Changing a nanobody's interface with a PIN domain-containing protein

The target was a PIN domain-containing protein from Cytophagales, with this sequence: MKPIIVVDANILMSALITQQGKIAFALLEASERYRLVSCHFLYVELFKHKDKLVKLSGLDEPDFLDFLLGILNRVEFQSESLLPVDVVNKARLLVADIDPRDIYYVALTIHLRARLWTGDRKLAEALQKKGISFLCSTADVLS

The starting nanobody, numbered sequentially rather than by an antibody scheme, was: EVQLVESGGGLVQAGGSLRLSCVASGITVSTAFLAWYRQPPGNERDWVATIFKSTIKYADSVKGRFTVSRDNAKNTLYLQMNSLEPEDTATYYCWDLLNTIWGQGTLVTVSS

Co-folded model of the target and the binder:
């Protein structure tokens, strides 16, 4: 069984903006070695920012959408509604004071006994102080 | 079985031109997202250009000198390199972004 890595919206947005960048490369390579998983909230964040993402990507919209589809085909999505309430509450206690947008990504990570891929150093440092070790960086994914 | 095979590298004088080829099998060049990278001796791979279906993007260091094109009938991606400089010396690689496949590379040496 491949190990699971949970990805957040920021990882996908970075890959979409800079197709030749390190995060895009890491995501596409990691999908061969890991099960990349996320929750449906990621779709909401992507569509909320779609016009901005197309502009920042330097692609016309059809090319952007084709690349987006290719990236999304590498990620398994799971419904937040299936997460146990106690797991969601645990995640809220961990991250609501840091960034409440991360609650469901953290809850999914705990539920799946996975690692959470993040480039957010403040989140990583804050959770490490709380004794949490399930975060990984882009460098960790590439190793 | 996606495979990319680069060719066309060689020794060329500064100011000269070369055309590199990347022949693809197992994918269709007209719909694939393909890139050229290069690795100078002793350095990391550097991005050169990416071709999507309608968009082509170039690194600043090669704009105006290099041109990416494709021949759909031959399922081949090209890199036309003009006004070559010694700094362009590198092994050039073709890369399929979404299938994460590299070619074997082709060496370009630009002499002064």

All structures and effects on binding were computational predictions, not measurements.

The first round tried S54Y+L98Y. In CDR2, Ser54 had hydrogen-bonded to target Asp60 and Asp63. In CDR3, Leu98 had lain against target Leu28, Phe67 and Gly70, with a backbone hydrogen bond to Arg74. Judged against the starting design, the variant's predicted hold was far looser. Tyr54 kept only a backbone bond to target Asp63, and Tyr98 lost target Leu28. Either change could have been responsible, and the starting design remained the baseline, the best so far.

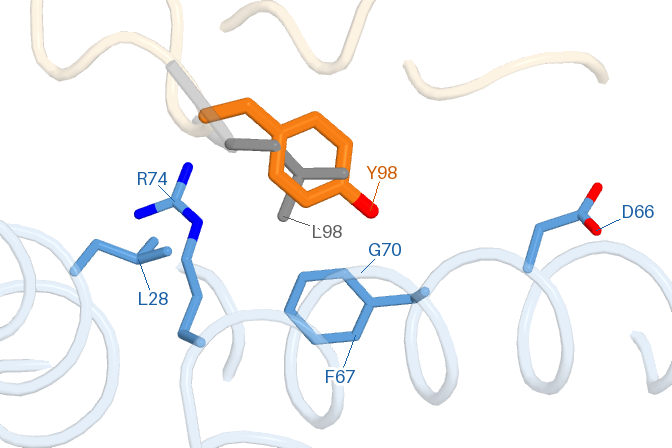
L98Y near target Leu28, Phe67, Gly70 and Arg74, with the old side chain gray, the new one orange and target residues blue. Throughout, dashed lines are the polar contacts of just the one model drawn; the discussion ignores those that don't recur across predictions.

Next came F33L+S54T, replacing the CDR1 ring that rested on target Asp66 and Phe67, along with the hydrogen-bonding serine. The pair was predicted to weaken binding greatly. No reliable bound structure emerged, so the cause stayed uncertain, although leucine would offer less surface than phenylalanine.

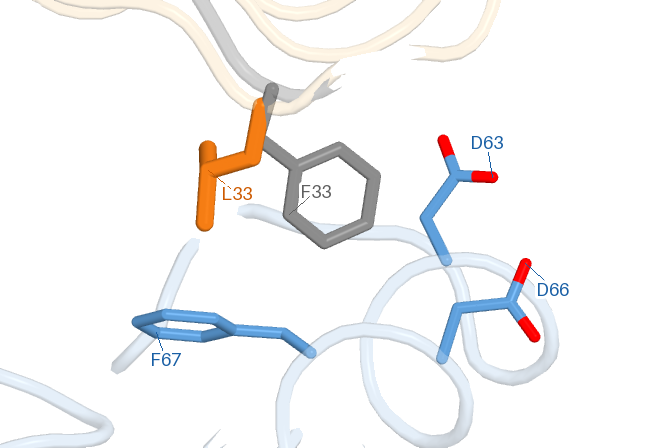
F33L beside target Asp63, Asp66 and Phe67.

Round three combined T55S+L97I+L98V. Thr55 in CDR2 had touched target Leu59 and hydrogen-bonded to Asp63, while Leu97 in CDR3 had met target Gln19. Applied to the baseline, the set strongly disfavored binding in the model. The variant could not be placed with confidence. Valine may have been too short to reach the hydrophobic target patch that Leu98 had covered.

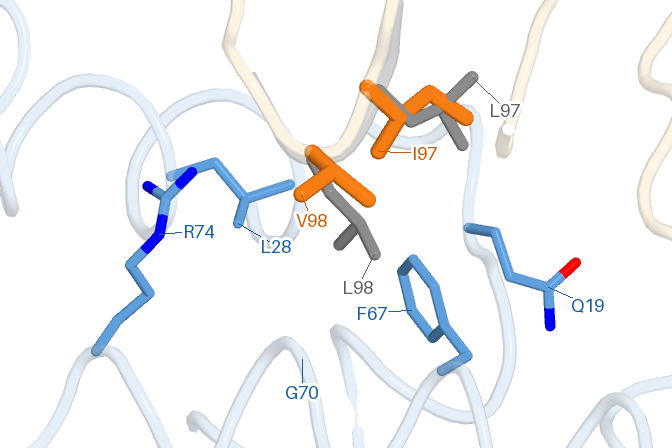
L98V and L97I laid onto the baseline pose, near target Gln19, Leu28 and Phe67.

W95F+L98K+T100D stayed within CDR3, where Trp95 had contacted target Phe25, and both Leu98 and Thr100 had touched target Leu28. With these replacements, the binder was predicted to hold the target much less firmly. Its position was uncertain, but bringing charges onto a hydrophobic surface plausibly cost more in lost hydration than it returned.

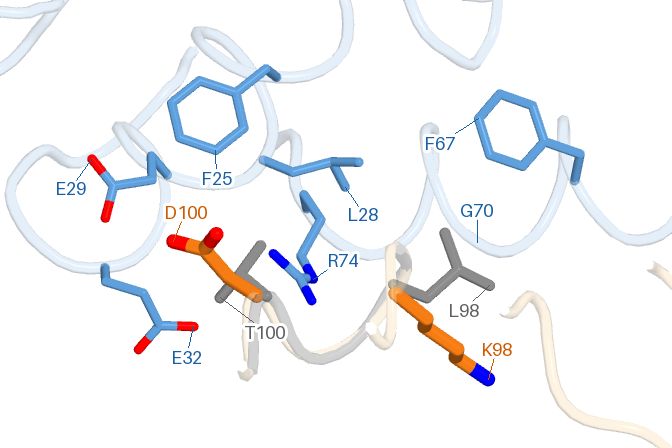
L98K and T100D laid onto the baseline pose, near target Phe25, Leu28, Glu29 and Phe67.

Round five tried S54Y+T100L, again replacing the serine bonded to target Asp60 and Asp63 and the threonine on target Leu28. The computed outcome was an improvement, and this variant became the baseline. Tyr54 now lay across target Asp60, Pro62 and Asp63, while Leu100 spanned target Phe25, Leu28 and Glu29. Binder Thr55 gained a bond to the backbone of target Asp60, though binder Lys53 lost its salt bridge to target Asp66 and binder Trp102 left target Phe25. Broader packing probably outweighed those losses. In hindsight, the first round's result could not be blamed on tyrosine at 54 alone.

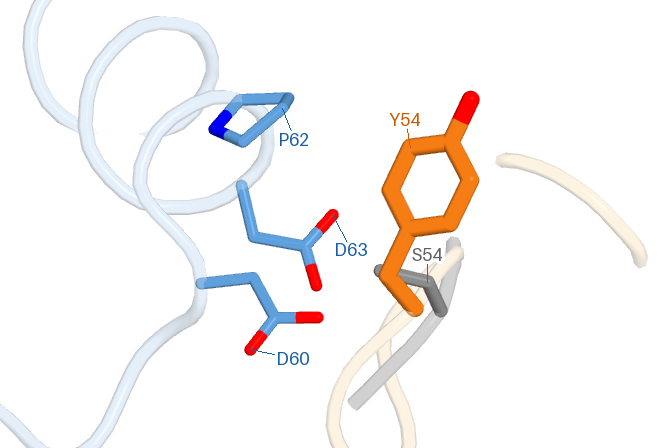
S54Y beside target Asp60, Pro62 and Asp63.

F33N+L97S+L98D replaced Phe33 on target Asp66 and Phe67, Leu97, which now only grazed target Gln19 and Leu28, and Leu98 on its hydrophobic patch. The variant showed sharply reduced predicted binding. No dependable pose was found, perhaps because small polar side chains left target Phe67 without nonpolar partners.

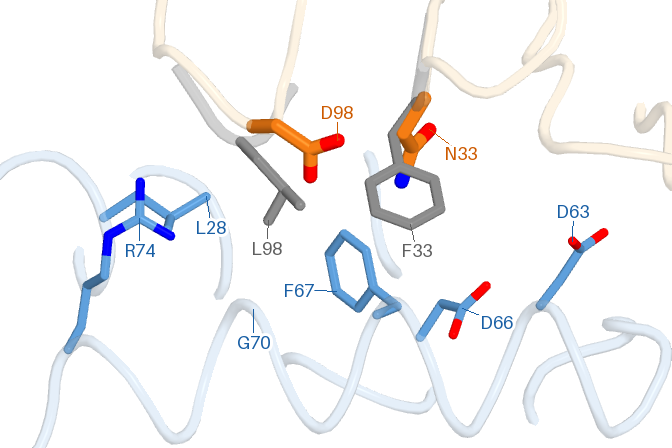
L98D and F33N laid onto the baseline pose, near target Leu28, Asp66 and Phe67.

Round seven tested F52N+L100A. Phe52 in CDR2 had touched target Gln19, Leu59, Asp63 and Phe67, and Leu100 had covered target Phe25, Leu28 and Glu29. Against the baseline, the modelled hold was looser. Asn52 reached only target Asp63, and Ala100 merely brushed target Leu28. Both replacements gave up nonpolar contact, the likely source of the decline.

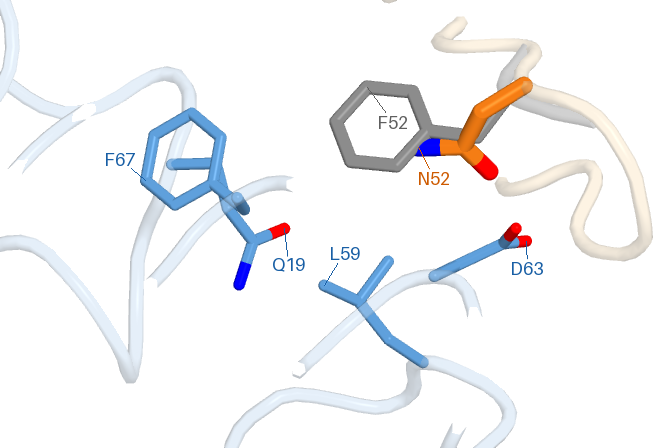
F52N among target Gln19, Leu59, Asp63 and Phe67.

F52L+L98D changed the same CDR2 ring, together with the leucine on target Leu28, Phe67 and Gly70. The predicted effect was to weaken binding. Leu52 touched only target Asp63, suggesting that hydrophobicity alone did not ensure a fit. Asp98 kept the backbone bond to target Arg74 but none of the packing, and new contacts from binder Leu97 to target Leu28 and Phe67 apparently did not compensate.

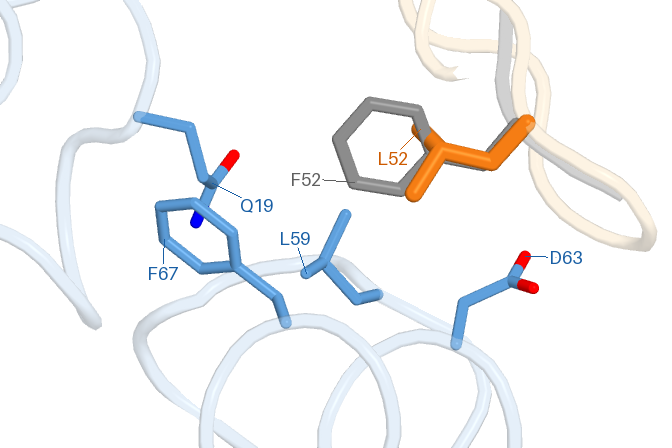
F52L among target Gln19, Leu59, Asp63 and Phe67.

In round nine, T55L+L98Q replaced that leucine again, along with Thr55, which touched target Leu59 and hydrogen-bonded to Asp63 and the Asp60 backbone. The pair was computed to disfavor binding heavily. Without a trustworthy structure, the reason could only be guessed: leucine lacks threonine's hydroxyl, and glutamine brought a polar amide to a nonpolar site.

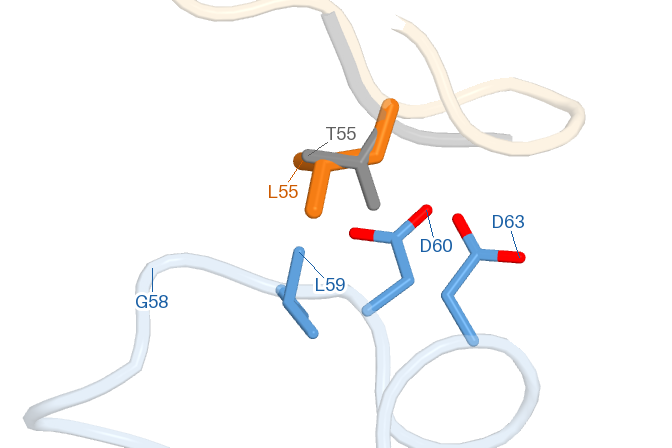
T55L laid onto the baseline pose, beside target Leu59, Asp60 and Asp63.

T55E+L97I altered the same threonine and the leucine grazing target Gln19 and Leu28. With this pair, the modelled binder held the target far less firmly. Glu55 kept only the backbone bond to target Asp63 from threonine's hydrogen bonding, and placed its negative charge close to target Asp60. Ile97 reached target Phe67 as binder Phe52 lost it. Charge repulsion and the missing hydroxyl probably both contributed.

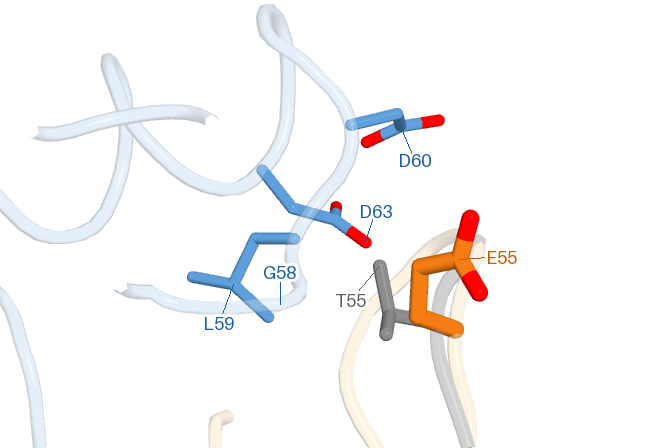
T55E beside target Leu59, Asp60 and Asp63.

Round eleven tried F52N+T55K, changing two residues that both contacted target Leu59 and Asp63. The predicted outcome was a large loss. The complex could not be modelled confidently. A positive charge might seem suited to the target's aspartates, but a long lysine probably could not reproduce threonine's close hydrogen bonding, and the ring at 52 was gone too.

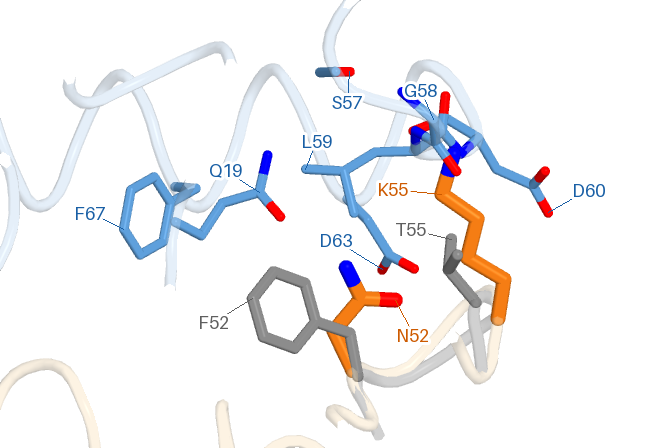
T55K and F52N laid onto the baseline pose, near target Gln19, Leu59, Asp60 and Asp63.

F33Y+T55E+L97E replaced Phe33 on target Asp66 and Phe67, Thr55 beside the target's Asp60 and Asp63, and the lightly engaged Leu97. This variant showed greatly reduced binding in the prediction. No pose was convincing, though added negative charge near an acidic surface was a plausible cause.

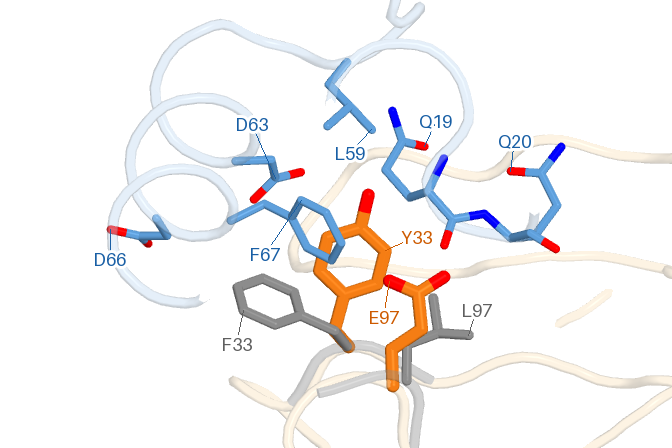
F33Y and L97E laid onto the baseline pose, near target Gln19, Asp63, Asp66 and Phe67.

Round thirteen paired Y54G+T55S, changing the tyrosine across target Asp60, Pro62 and Asp63 and its hydrogen-bonding neighbor. Compared with the baseline, the predicted hold was looser. Ser55 preserved all of threonine's contacts, whereas Gly54 kept only the backbone bond to target Asp63. That pointed to lost packing at 54, which a restored salt bridge from binder Lys53 to target Asp66 did not offset.

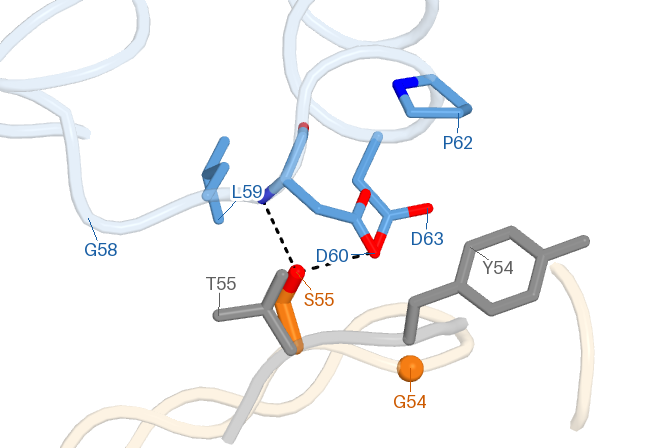
T55S and Y54G near target Leu59, Asp60, Pro62 and Asp63.

Then came F52M+L97V+L98M. Phe52 had contacted target Gln19, Leu59, Asp63 and Phe67, Leu97 had made only glancing contact, and Leu98 had covered target Leu28, Phe67 and Gly70. Together the replacements were predicted to strengthen binding, and the variant became the baseline. Met52 retained target Leu59 and Asp63, Val97 skimmed target Leu28, and Met98 kept all of leucine's partners. Binder Phe33 exchanged target Asp66 for Gln19. Flexible methionines may have fitted more comfortably, but the contacts did not explain the gain or single out a replacement.

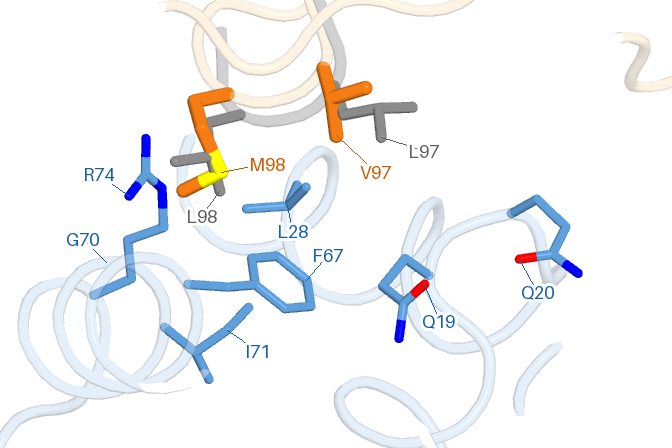
L98M and L97V near target Gln19, Leu28, Phe67, Gly70 and Arg74.

Round fifteen tested F33Y+M98E, replacing Phe33 on target Gln19 and Phe67, and Met98 on the hydrophobic patch. Applied to the baseline, the pair disfavored predicted binding. Tyr33 kept only target Phe67, and Glu98 only its backbone bond to target Arg74. As with aspartate earlier, the acid formed no salt bridge with that arginine and seemed a poor substitute for nonpolar packing.

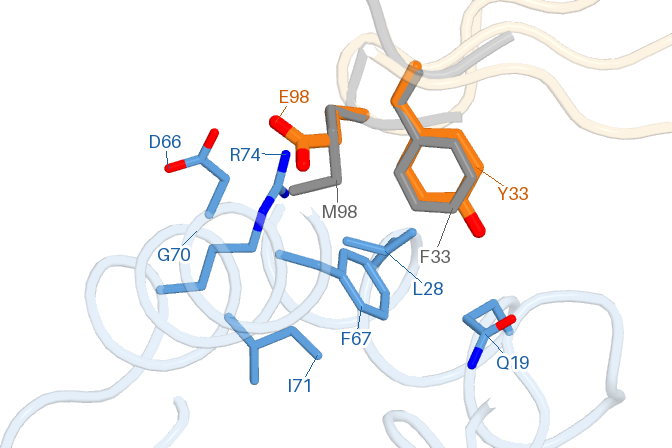
M98E and F33Y near target Gln19, Leu28, Phe67 and Arg74.

T55N+V97F changed the threonine bonded to target Asp60 and Asp63 and the valine skimming target Leu28. With these, the binder was expected to hold the target less firmly. Asn55 lost the side-chain bond to target Asp63, and Phe97 touched target Gln20. Binder Tyr54 and Met98 also parted from target Asp60 and Leu28, respectively, suggesting that the larger side chains disturbed their neighbors.

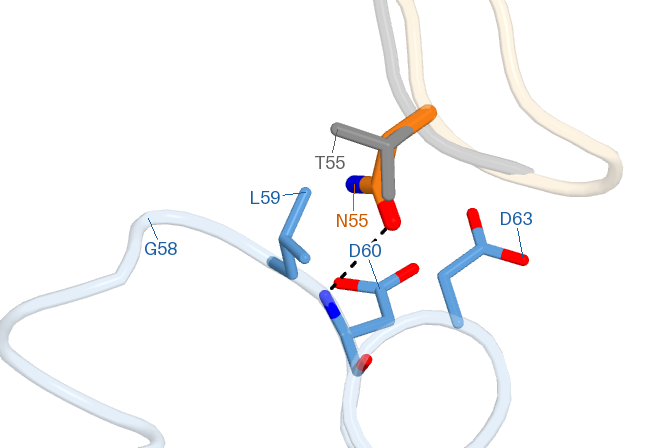
T55N beside target Leu59, Asp60 and Asp63.

Round seventeen combined K53V+Y54M+W95M. Lys53 had bonded to target Asp63 through its backbone, Tyr54 had covered target Asp60, Pro62 and Asp63, and Trp95 had touched target Phe25. The computed outcome was essentially no change, and the baseline stayed. Val53 kept the backbone bond, Met54 still covered target Asp60 and Pro62, and Met95 made no lasting contact. These positions appeared tolerant, although opposing effects could have cancelled.

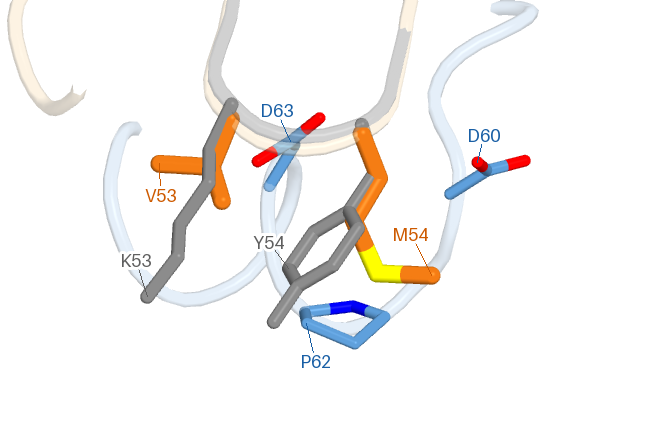
Y54M and K53V beside target Asp60, Pro62 and Asp63.

Y54F+K57R+M98P replaced the same tyrosine, the CDR2 lysine hydrogen-bonded to target Gln19 and the Ser57 backbone, and the methionine on target Leu28, Phe67 and Gly70. The variant showed reduced predicted binding. Phe54 matched tyrosine's contacts, but Arg57 traded lysine's bonds for contact with target Gly58, and Pro98 lost the packing. The latter two replacements were the likelier causes.

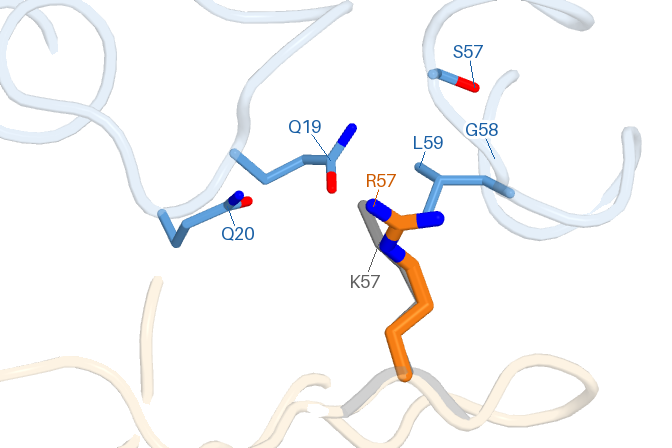
K57R near target Gln19, Ser57 and Gly58.

The best design was therefore the one from round fourteen, carrying F52M+S54Y+L97V+L98M+T100L. It had a confidently modelled interface and was predicted to bind far better than the start.

Its sequence was: EVQLVESGGGLVQAGGSLRLSCVASGITVSTAFLAWYRQPPGNERDWVATIMKYTIKYADSVKGRFTVSRDNAKNTLYLQMNSLEPEDTATYYCWDVMNLIWGQGTLVTVSS

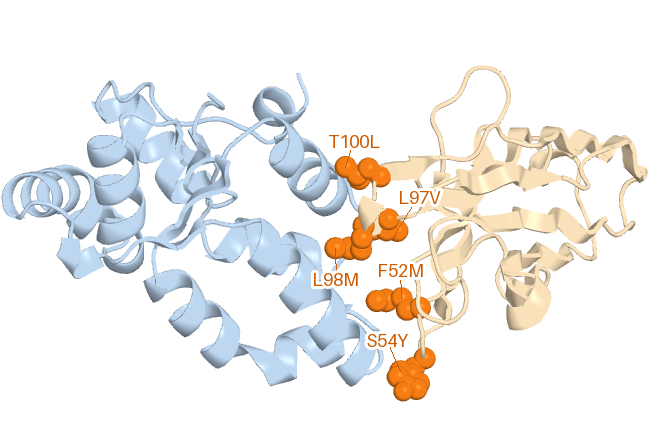
The final complex, with the target pale blue, the binder pale orange and side chains that differ from the start as orange spheres.

The predictions favored a binder that combined nonpolar cover of the target's helices with close hydrogen bonding around its Asp60 and Asp63, though replacements always came in groups and individual preferences remained inferences. In CDR3, position 98 suited methionine or leucine on target Leu28, Phe67 and Gly70, and position 100 suited leucine along target Leu28, Glu29 and Glu32. In CDR1, Phe33 on target Phe67 was best kept.

In CDR2, the predictions favored methionine or phenylalanine at 52 to reach target Leu59, a sizeable side chain such as tyrosine or methionine at 54 over target Pro62, and threonine's small hydroxyl-bearing side chain at 55 beside target Asp63. Lysine at 57 supplied hydrogen bonds to target Gln19 and Ser57, while binder positions 53 and 95 looked more flexible in their requirements. The changes to avoid were charged, polar, short or aromatic residues at 98, bulk or charge at 55, and trimming away the packing at 52, 54 or 100.